# Nanobody substitutions against a Rad60/SUMO-like protein

The target is a Rad60/SUMO-like domain-containing protein from Turnera subulata, possibly a single domain of it.

Target sequence: MPGDGSEDSHNNNNDDGRLPISVKGQDDVVVDYFFPHDRPLFRLMDEYCKRKKLVAGSVRFLYNGKRIRRTQTPAELGMGTEPGKHNMIDAFQFVHGGGFYCIKMLAK

Starting nanobody, numbered sequentially along the chain: QVQLQESGGGLVQPGGSLRLSCIASGRTFSINMMGWFRQVPGKERTFVSGIRWSGGRTYYVNSVKGRFTISRDRAKNTVYLQMNSLKPEDTAVYYCAADTSDNYKLYWGQGTQVTVSS

Structure prediction before any mutation:
């Protein structure tokens, strides 16, 4: 996070709760993260939007075809509870008017 | 602050084996997770395998499951990838990655070439 001069002593990154999570955009480009199992995913979502220079509210994130809410954690979504699984989040730009601009979602 | 040094890549025939190593070094860091990614020219870098540092839980992409084994030596800050039954589609530059902070950025090594060809 650029410019944030306030840090809690939040170095429980020593815990072993991180897992591999990848975000695949509509451009088929994958961005990789090792993200804490018990942390709200908005931190990952916001970092992804920042990296891609996208407006934070313009992107919808899906896991297994279901929308991820900003307060949900990887644990709540069941990510990494199965040995050997790699977790992929799909990122799609949101179209106003209640529709998704998402070819993959339309193909089901 | 952390530097990653890969080794163990090379040229091998199909069915052969290689063992990759990656040593993490630097001042004052703690490792949360380490792993391996690979990249074929003209394609995106993709996850291969990862290991949680404290509990040792492992993760593999389906295409390498049963053939690759990730392990770590916490005393040496080293992660290993044993690659058996190698196939031509495993040909790639393999990158070591480490998570040592809560900003979710990964530290990357320089990569080591693995080439599987007859």
């Amino acid at each position: 996070m650029p410019g944030d001069g306030s840090e809690d002593s939040h170095n429980n990154n020593n815990d072993d709760g991180r897992l591999p999570i990848s975000v695949k955009g509509q451009d088929d480009v994958v961005v990789d993260y090792f993200f804490p199992h018990d942390r709200p995913l908005f931190r990952l979502m916001d970092e992804y939007c920042k990296r891609k220079k996208l407006v934070a509210g313009s992107v919808r994130f899906l896991y297994n075809g279901k929308r991820i809410r900003r307060t949900q954690t990887p644990a709540e979504l069941g990510m990494g509870t199965e040995p050997g699984k790699h977790n992929m989040i799909d990122a799609f730009q949101f179209v106003h008017g209640g529709g998704f601009y998402c070819i993959k979602m339309l193909a089901k | 602050q952390v530097q990653l040094q890969e080794s163990g890549g090379g040229l091998v025939q199909p069915g052969g084996s290689l063992r990759l190593s990656c040593i993490a070094s630097g001042r004052t860091f703690s490792i949360n997770m380490m792993g391996w990614f690979r990249q074929v020219p003209g394609k995106e870098r993709t996850f291969v395998s990862g290991i949680r540092w404290s509990g040792g839980r492992t993760y593999y992409v389906n295409s390498v499951k049963g053939r690759f084994t990730i392990s770590r030596d916490r005393a040496k800050n080293t992660v290993y990838l044993q690659m058996n039954s190698l196939k031509p589609e495993d040909t790639a530059v393999y990158y070591c990655a480490a998570d040592t902070s809560d900003n979710y950025k990964l530290y990357w090594g320089q990569g080591t070439q693995v080439t599987v060809s007859s």

All structures and outcomes here come from computational prediction, not from an assay.

## Met33→Thr

Met33, in the binder's CDR1, has no assignable contacts because the starting design lacks a reliable pose. Under Met33→Thr, the interface is predicted to become weaker. The smaller, polar residue leaves the pose just as uncertain.

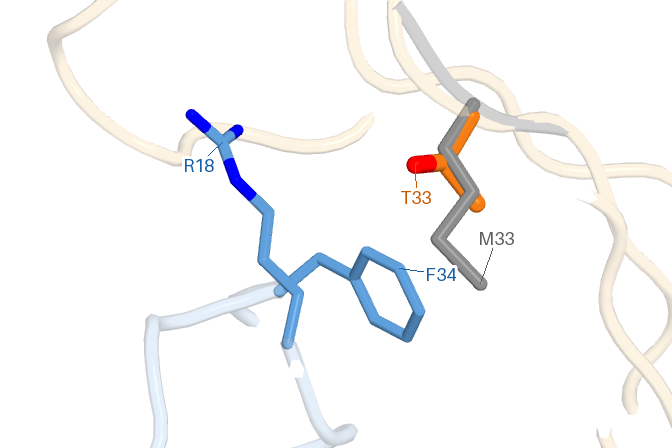
Met33→Thr with target Arg18 and Phe34, showing the old side chain in gray, the new in orange and the target's residues in blue. The close-ups each come from a single predicted structure, whose polar contacts are dashed; the text goes by what most predictions agree on, which may be fewer bonds.

## Lys105→Gly

This substitution removes a positive side chain, with no known partner, from CDR3 of the starting design. It is predicted to weaken the interaction. No dependable pose emerges to explain why.

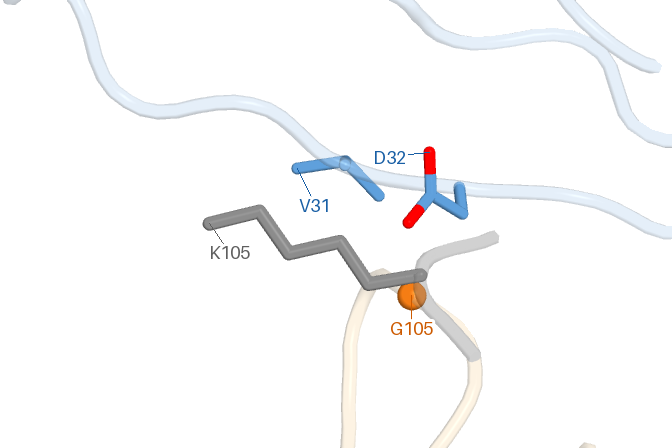
Lys105→Gly with target Val31 and Asp32.

## Met33→Phe

An aromatic ring replaces the flexible CDR1 methionine, whose contacts are unknown. The variant is predicted to be a poorer binder than the start. Its placement on the target remains unresolved.

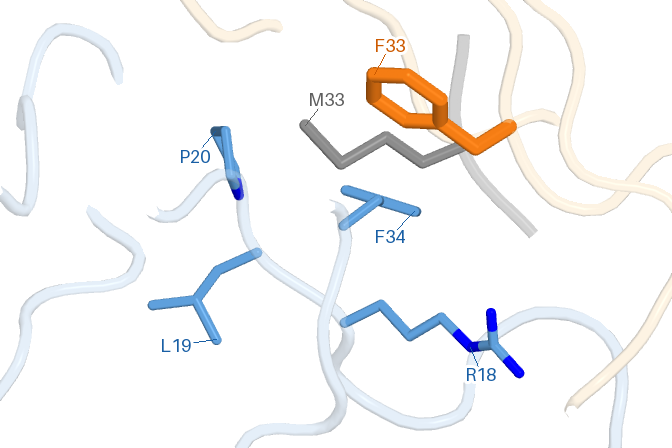
Met33→Phe with target Arg18, Leu19, Pro20 and Phe34.

## Ser30→Asn, Asp99→Val, Leu106→His

Binder Ser30 lies in CDR1, and Asp99 and Leu106 in CDR3, none with established contacts. With these substitutions, modelled binding is diminished. There is still no credible pose, and their effects cannot be separated.

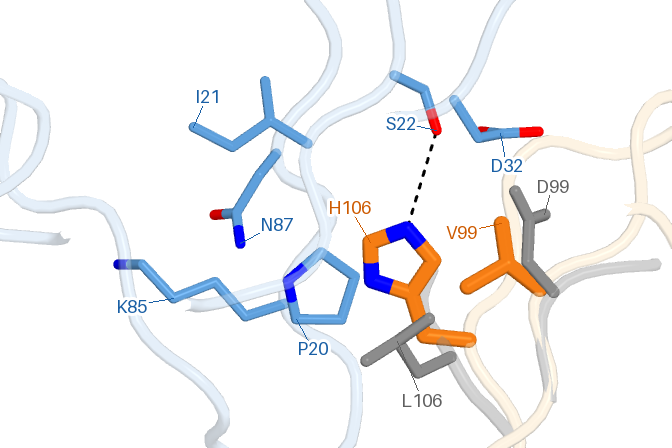
Leu106→His and Asp99→Val with target Pro20, Ile21, Ser22 and Asp32.

## Asp102→Glu

This lengthens an acidic CDR3 side chain that has no known partner. Placed in the starting design, it shifts predicted binding unfavorably. The pose stays uncertain, so contacts offer no explanation.

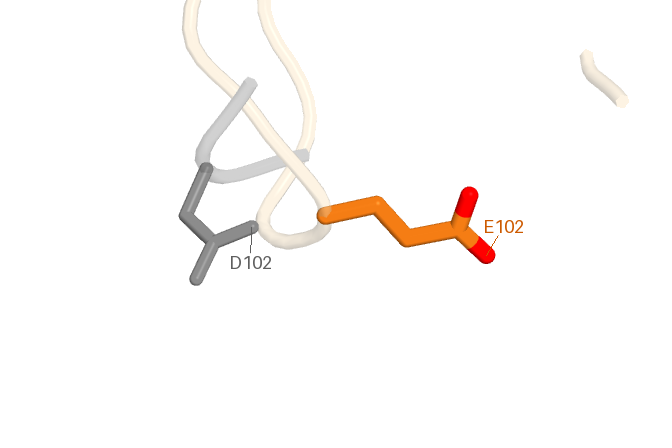
Asp102→Glu, with no target residue near enough to draw.

## Ser54→Tyr, Asp99→Lys, Asp102→Leu

CDR2 gains a ring and CDR3 loses two acids, all at positions without defined contacts. Where these substitutions are made, predicted affinity slips. Making the binder more positive and more hydrophobic in this way does not settle its pose.

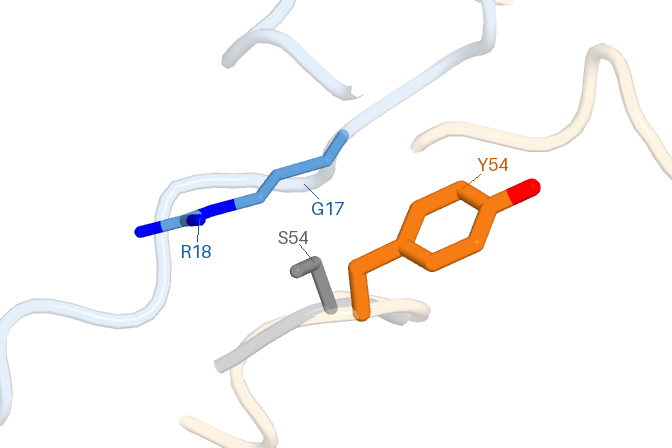
Ser54→Tyr with target Gly17 and Arg18.

## Met33→Trp, Met34→Val, Asp99→Ile

Both CDR1 methionines change along with the CDR3 aspartate, none having an identified partner. The modelled interface becomes weaker. This hydrophobic combination also yields no trustworthy pose.

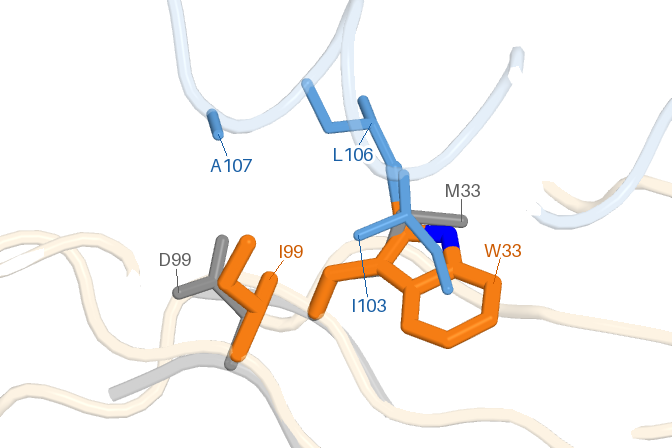
Met33→Trp and Asp99→Ile with target Ile103, Leu106 and Ala107.

## Ser30→Val, Asp102→Tyr, Tyr104→Phe

These substitutions reduce polarity in CDR1 and CDR3, where contacts are undetermined. Together they are predicted to weaken the interaction. The complex remains too uncertain to interpret, and the starting sequence is still the best design so far.

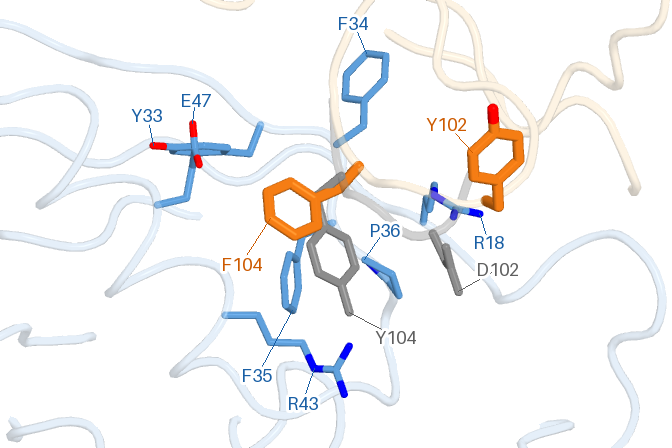
Tyr104→Phe and Asp102→Tyr with target Arg18, Phe34, Phe35 and Arg43, among others.

## Asp99→Ser

Binder Asp99, with no assignable contacts, becomes a small neutral residue. The variant is predicted to be a far better binder, and Ser99 is carried forward.

A reliable pose now appears, with Ser99 resting against target Arg18 and Phe34. Burying a carboxylate beside a phenyl ring is costly, and serine probably avoids that cost. Val, Lys and Ile also removed the acid without giving such a pose, which suggests small size matters, although each came with other substitutions.

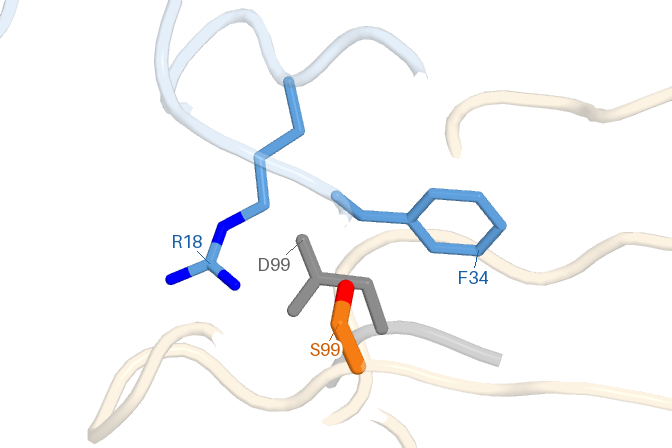
Asp99→Ser with target Arg18 and Phe34.

## Asn103→Arg

Asn103, in CDR3, hydrogen-bonds through its backbone to target Arg18. With arginine here, predicted binding is enhanced, and the substitution is kept.

The backbone bond persists, and neighboring binder Tyr104 gains contact with target Tyr33. The arginine side chain finds no partner of its own, so the benefit may be indirect, through the shape of the loop.

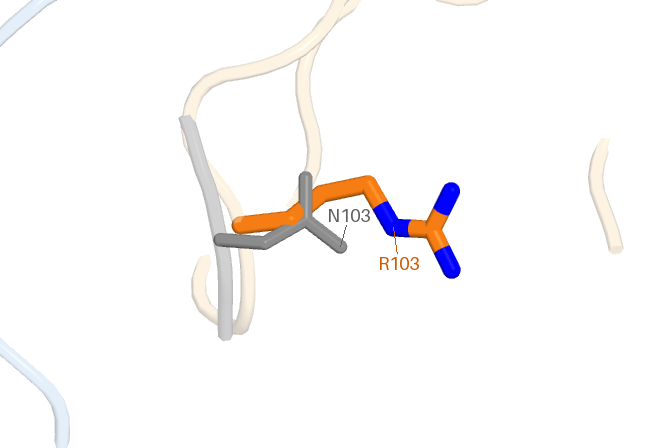
Asn103→Arg, with no target residue near enough to draw.

## Met34→Asp, Tyr104→Phe, Leu106→Met

Binder Met34 only grazes target Phe34. Binder Tyr104 lies against target Tyr33, Phe35, Pro36 and Arg43 and hydrogen-bonds to Arg39, while binder Leu106 covers target Asp32, Tyr33 and Phe34. Placed in the best design so far, these substitutions shift predicted binding very unfavorably.

The new residues keep the same packing partners, but the bond to target Arg39 goes with the hydroxyl. The pose moves, and binder Arg52 loses its bond to the target's Gly17 backbone. The methionine at position 34 usually points into a nanobody's core, so a charge there may also disturb CDR1. No single cause is isolated.

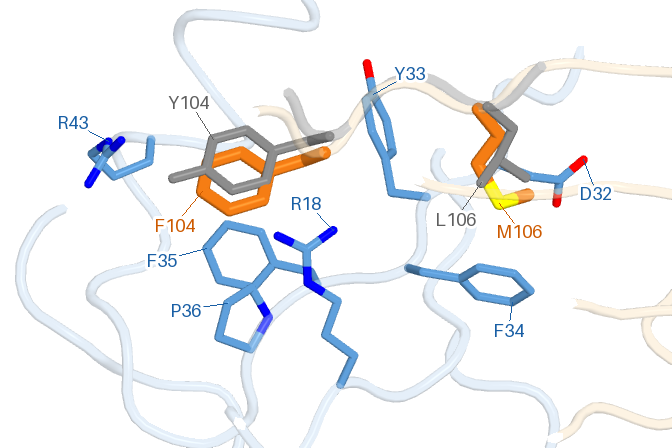
Tyr104→Phe and Leu106→Met with target Asp32, Tyr33, Phe34, Phe35 and Arg43, among others.

## Met34→Ile, Arg52→Tyr, Ser99→Glu

In CDR2, binder Arg52 forms a salt bridge with target Asp15 and hydrogen-bonds to the backbone of Gly17 and Arg18. Binder Ser99 sits against target Phe34, which binder Met34 brushes. Where these substitutions are made, predicted affinity falls sharply.

The pose is no longer reliable. An acid back at position 99 is a plausible cause, given the result with aspartate, but the other two substitutions may contribute.

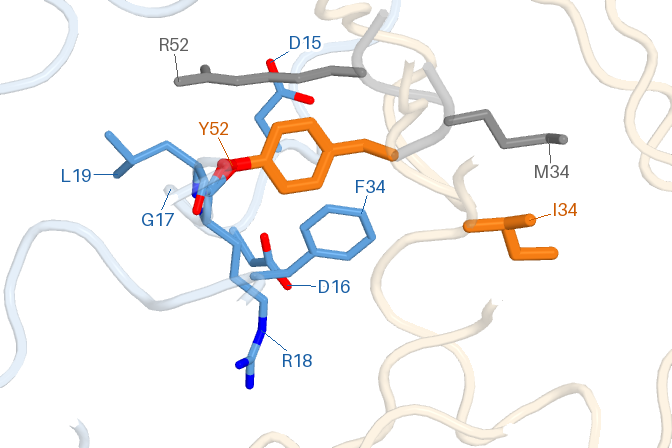
Arg52→Tyr and Met34→Ile with target Asp15, Gly17, Arg18 and Phe34, among others.

## Tyr59→Gln, Thr100→Val, Ser101→Gly

Binder Tyr59, in CDR2, hydrogen-bonds to the target's Arg18 backbone and lies against Leu19 and Pro20. In CDR3, Thr100 bonds to target Arg18 through its own backbone, and Ser101 just reaches the same residue. Under these substitutions, the predicted interface becomes much weaker.

Gln59 keeps the hydrogen bond but not the packing, and Val100 and Gly101 make no stable contact. The binder moves, gaining some contacts but losing framework ones with target Val30 and Asp32. A more flexible CDR3 may hold target Arg18 less well, though the three effects are entangled.

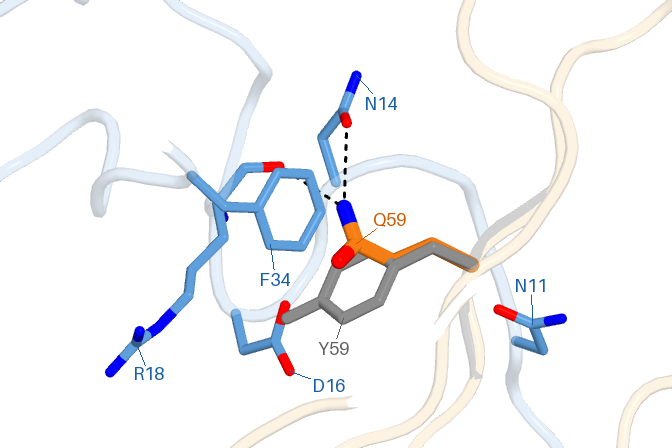
Tyr59→Gln with target Asp16, Arg18 and Phe34, among others.

## Asn32→Tyr, Ser101→Pro, Tyr104→Ala

Binder Asn32, in CDR1, hydrogen-bonds to target Asp16 and leans on Arg18, which binder Ser101 skims. Binder Tyr104 spans target Tyr33, Phe35, Pro36, Arg39 and Arg43. The combination is predicted to weaken the interaction greatly.

No dependable pose survives. Alanine cannot cover the tyrosine's patch, while proline may distort CDR3 and the new CDR1 ring may crowd the target loop.

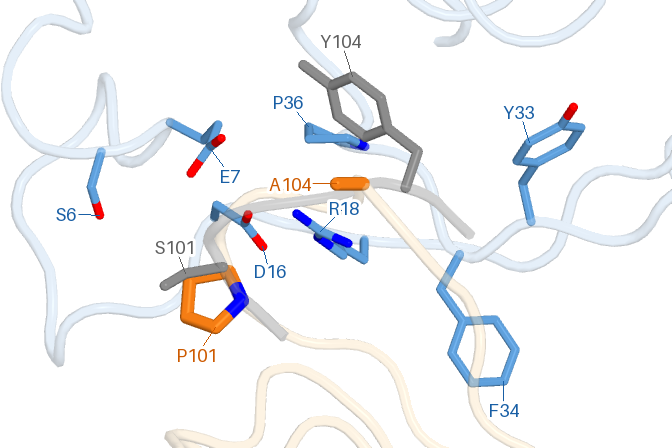
Tyr104→Ala and Ser101→Pro with target Arg18, Tyr33, Phe34 and Pro36, among others.

## Met33→Thr, Arg52→Ser, Lys105→Gly

Binder Met33 contacts target Arg18, Leu19 and Phe34. Binder Arg52 holds target Asp15 and the Gly17–Arg18 backbone, and binder Lys105 sits near the like-charged target Arg51. The variant is predicted to be a better binder than the best design so far, and all three substitutions are kept.

Thr33 packs only against target Phe34, Ser52 hardly reaches target Asp15, and the Gly105 backbone hydrogen-bonds to target Glu47. Binder Asn32 and Ser99 gain hydrogen bonds to target Arg18, and binder Phe47 meets target Phe34, while binder Tyr59 leaves target Leu19 and Pro20.

Smaller side chains and less charge repulsion may let the binder settle around Arg18 and Phe34, outweighing the lost salt bridge. No one substitution can take the credit. Thr33 and Gly105 each fared worse alone in the starting design, so their value seems to depend on context.

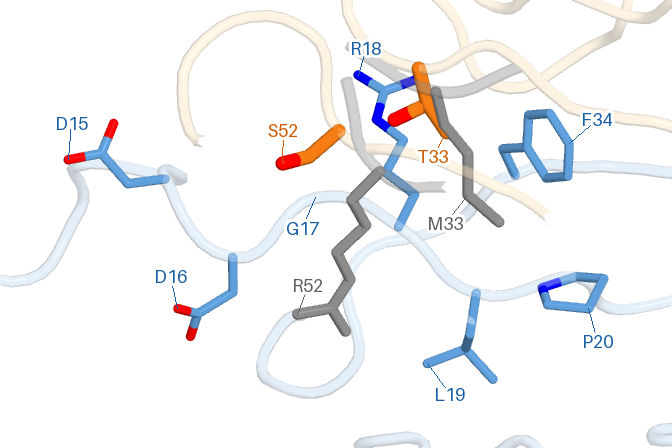
Met33→Thr and Arg52→Ser with target Asp15, Arg18, Leu19 and Phe34, among others.

## Thr33→Ile

Binder Thr33 rests against target Phe34. With isoleucine in its place, modelled binding is greatly diminished.

The pose becomes unreliable. A larger branched side chain may fit poorly here, but flexible methionine allowed a pose earlier, so size alone is an incomplete explanation.

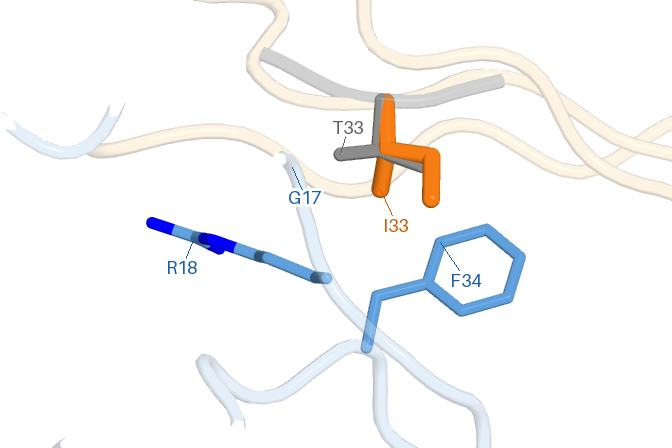
Thr33→Ile with target Gly17, Arg18 and Phe34.

## Tyr104→Gly

Binder Tyr104 now contacts target Arg18, Tyr33, Phe35, Pro36, Arg43 and Glu47, and its backbone hydrogen-bonds to target Glu47 and the Phe34 backbone. Placed in the best design so far, glycine shifts predicted binding very unfavorably.

The model no longer places the binder with confidence. Removing the ring probably empties a broad contact patch and loosens the backbone that makes those bonds.

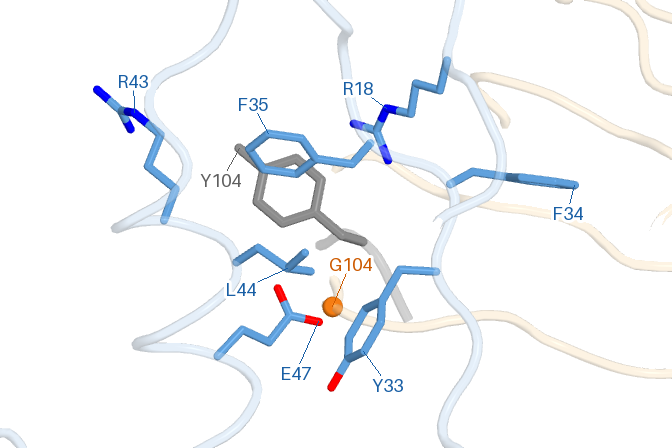
Tyr104→Gly with target Tyr33, Phe35, Arg43 and Glu47, among others.

## Tyr104→Arg

The same tyrosine, lying between the target's aromatic strand and its helix, becomes long and positively charged. Where this substitution is made, predicted affinity drops steeply.

Again there is no reliable pose. Although target Glu47 could offer a salt bridge, arginine probably matches the aromatic surface poorly and may be repelled by target Arg18 and Arg43.

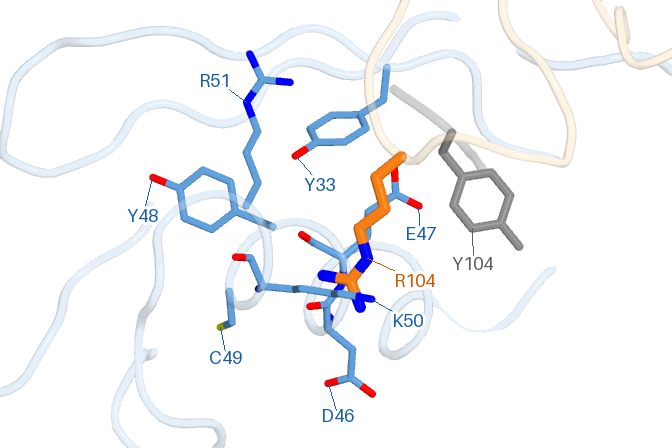
Tyr104→Arg with target Tyr33, Glu47 and Arg51, among others.

## Asn32→Ser, Ser101→Lys, Tyr104→Met

Binder Asn32 packs against and hydrogen-bonds to target Arg18, Ser101 lightly touches it, and Tyr104 fills its broad patch. Under these substitutions, the interface is predicted to become much weaker.

Ser32 and Lys101 only graze target Arg18, and Met104 retains just target Tyr33, Phe35 and Glu47. Binder Ser99 and Arg103 lose their bonds to target Arg18, and binder Gly105 its bond to target Glu47. Reduced packing and a new positive charge near Arg18 may both undermine the network.

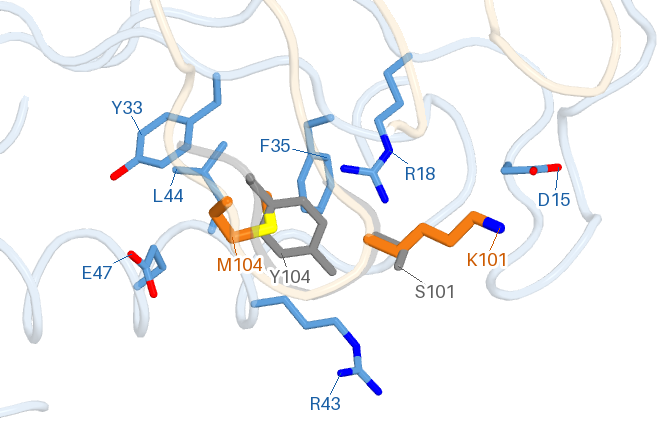
Tyr104→Met and Ser101→Lys with target Arg18, Tyr33, Phe35 and Glu47, among others.

## The best design and what the target favors

The best design carries Met33→Thr, Arg52→Ser, Asp99→Ser, Asn103→Arg and Lys105→Gly. It is predicted to bind far better than the start, with a confidently modelled interface.

Final sequence: QVQLQESGGGLVQPGGSLRLSCIASGRTFSINTMGWFRQVPGKERTFVSGISWSGGRTYYVNSVKGRFTISRDRAKNTVYLQMNSLKPEDTAVYYCAASTSDRYGLYWGQGTQVTVSS

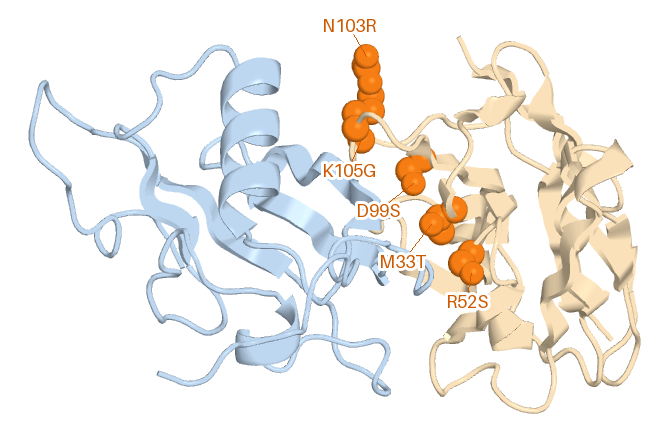
The final complex, with the target in pale blue, the binder in pale orange and side chains that differ from the start as orange spheres.

The predictions favor a binder that surrounds target Phe34 and Arg18. Phe34 is covered by binder Thr33, Phe37, Phe47, Ala97, Ser99 and Leu106, a mix of small and hydrophobic side chains. Arg18 takes hydrogen bonds from binder Asn32 and Ser99 and from the backbones of Thr100 and Arg103. The binder's framework also contributes, with Trp108 against target Asp32 and Glu44 paired with target Lys24.

The clearest preferences are a small neutral serine at binder position 99 and a tyrosine at 104, whose ring spans target Tyr33, Phe35 and the helix at Arg43 and Glu47. Arginine is favored over asparagine at 103, apparently indirectly. Thr33, Ser52 and Gly105 are supported as a set.

The predictions argue against an acid at 99, isoleucine at 33, and glycine or arginine at 104. Other replacements of Tyr104, and changes to Asn32, Met34, Thr100 or Ser101, also fared poorly, though only in combinations that leave their individual costs unknown.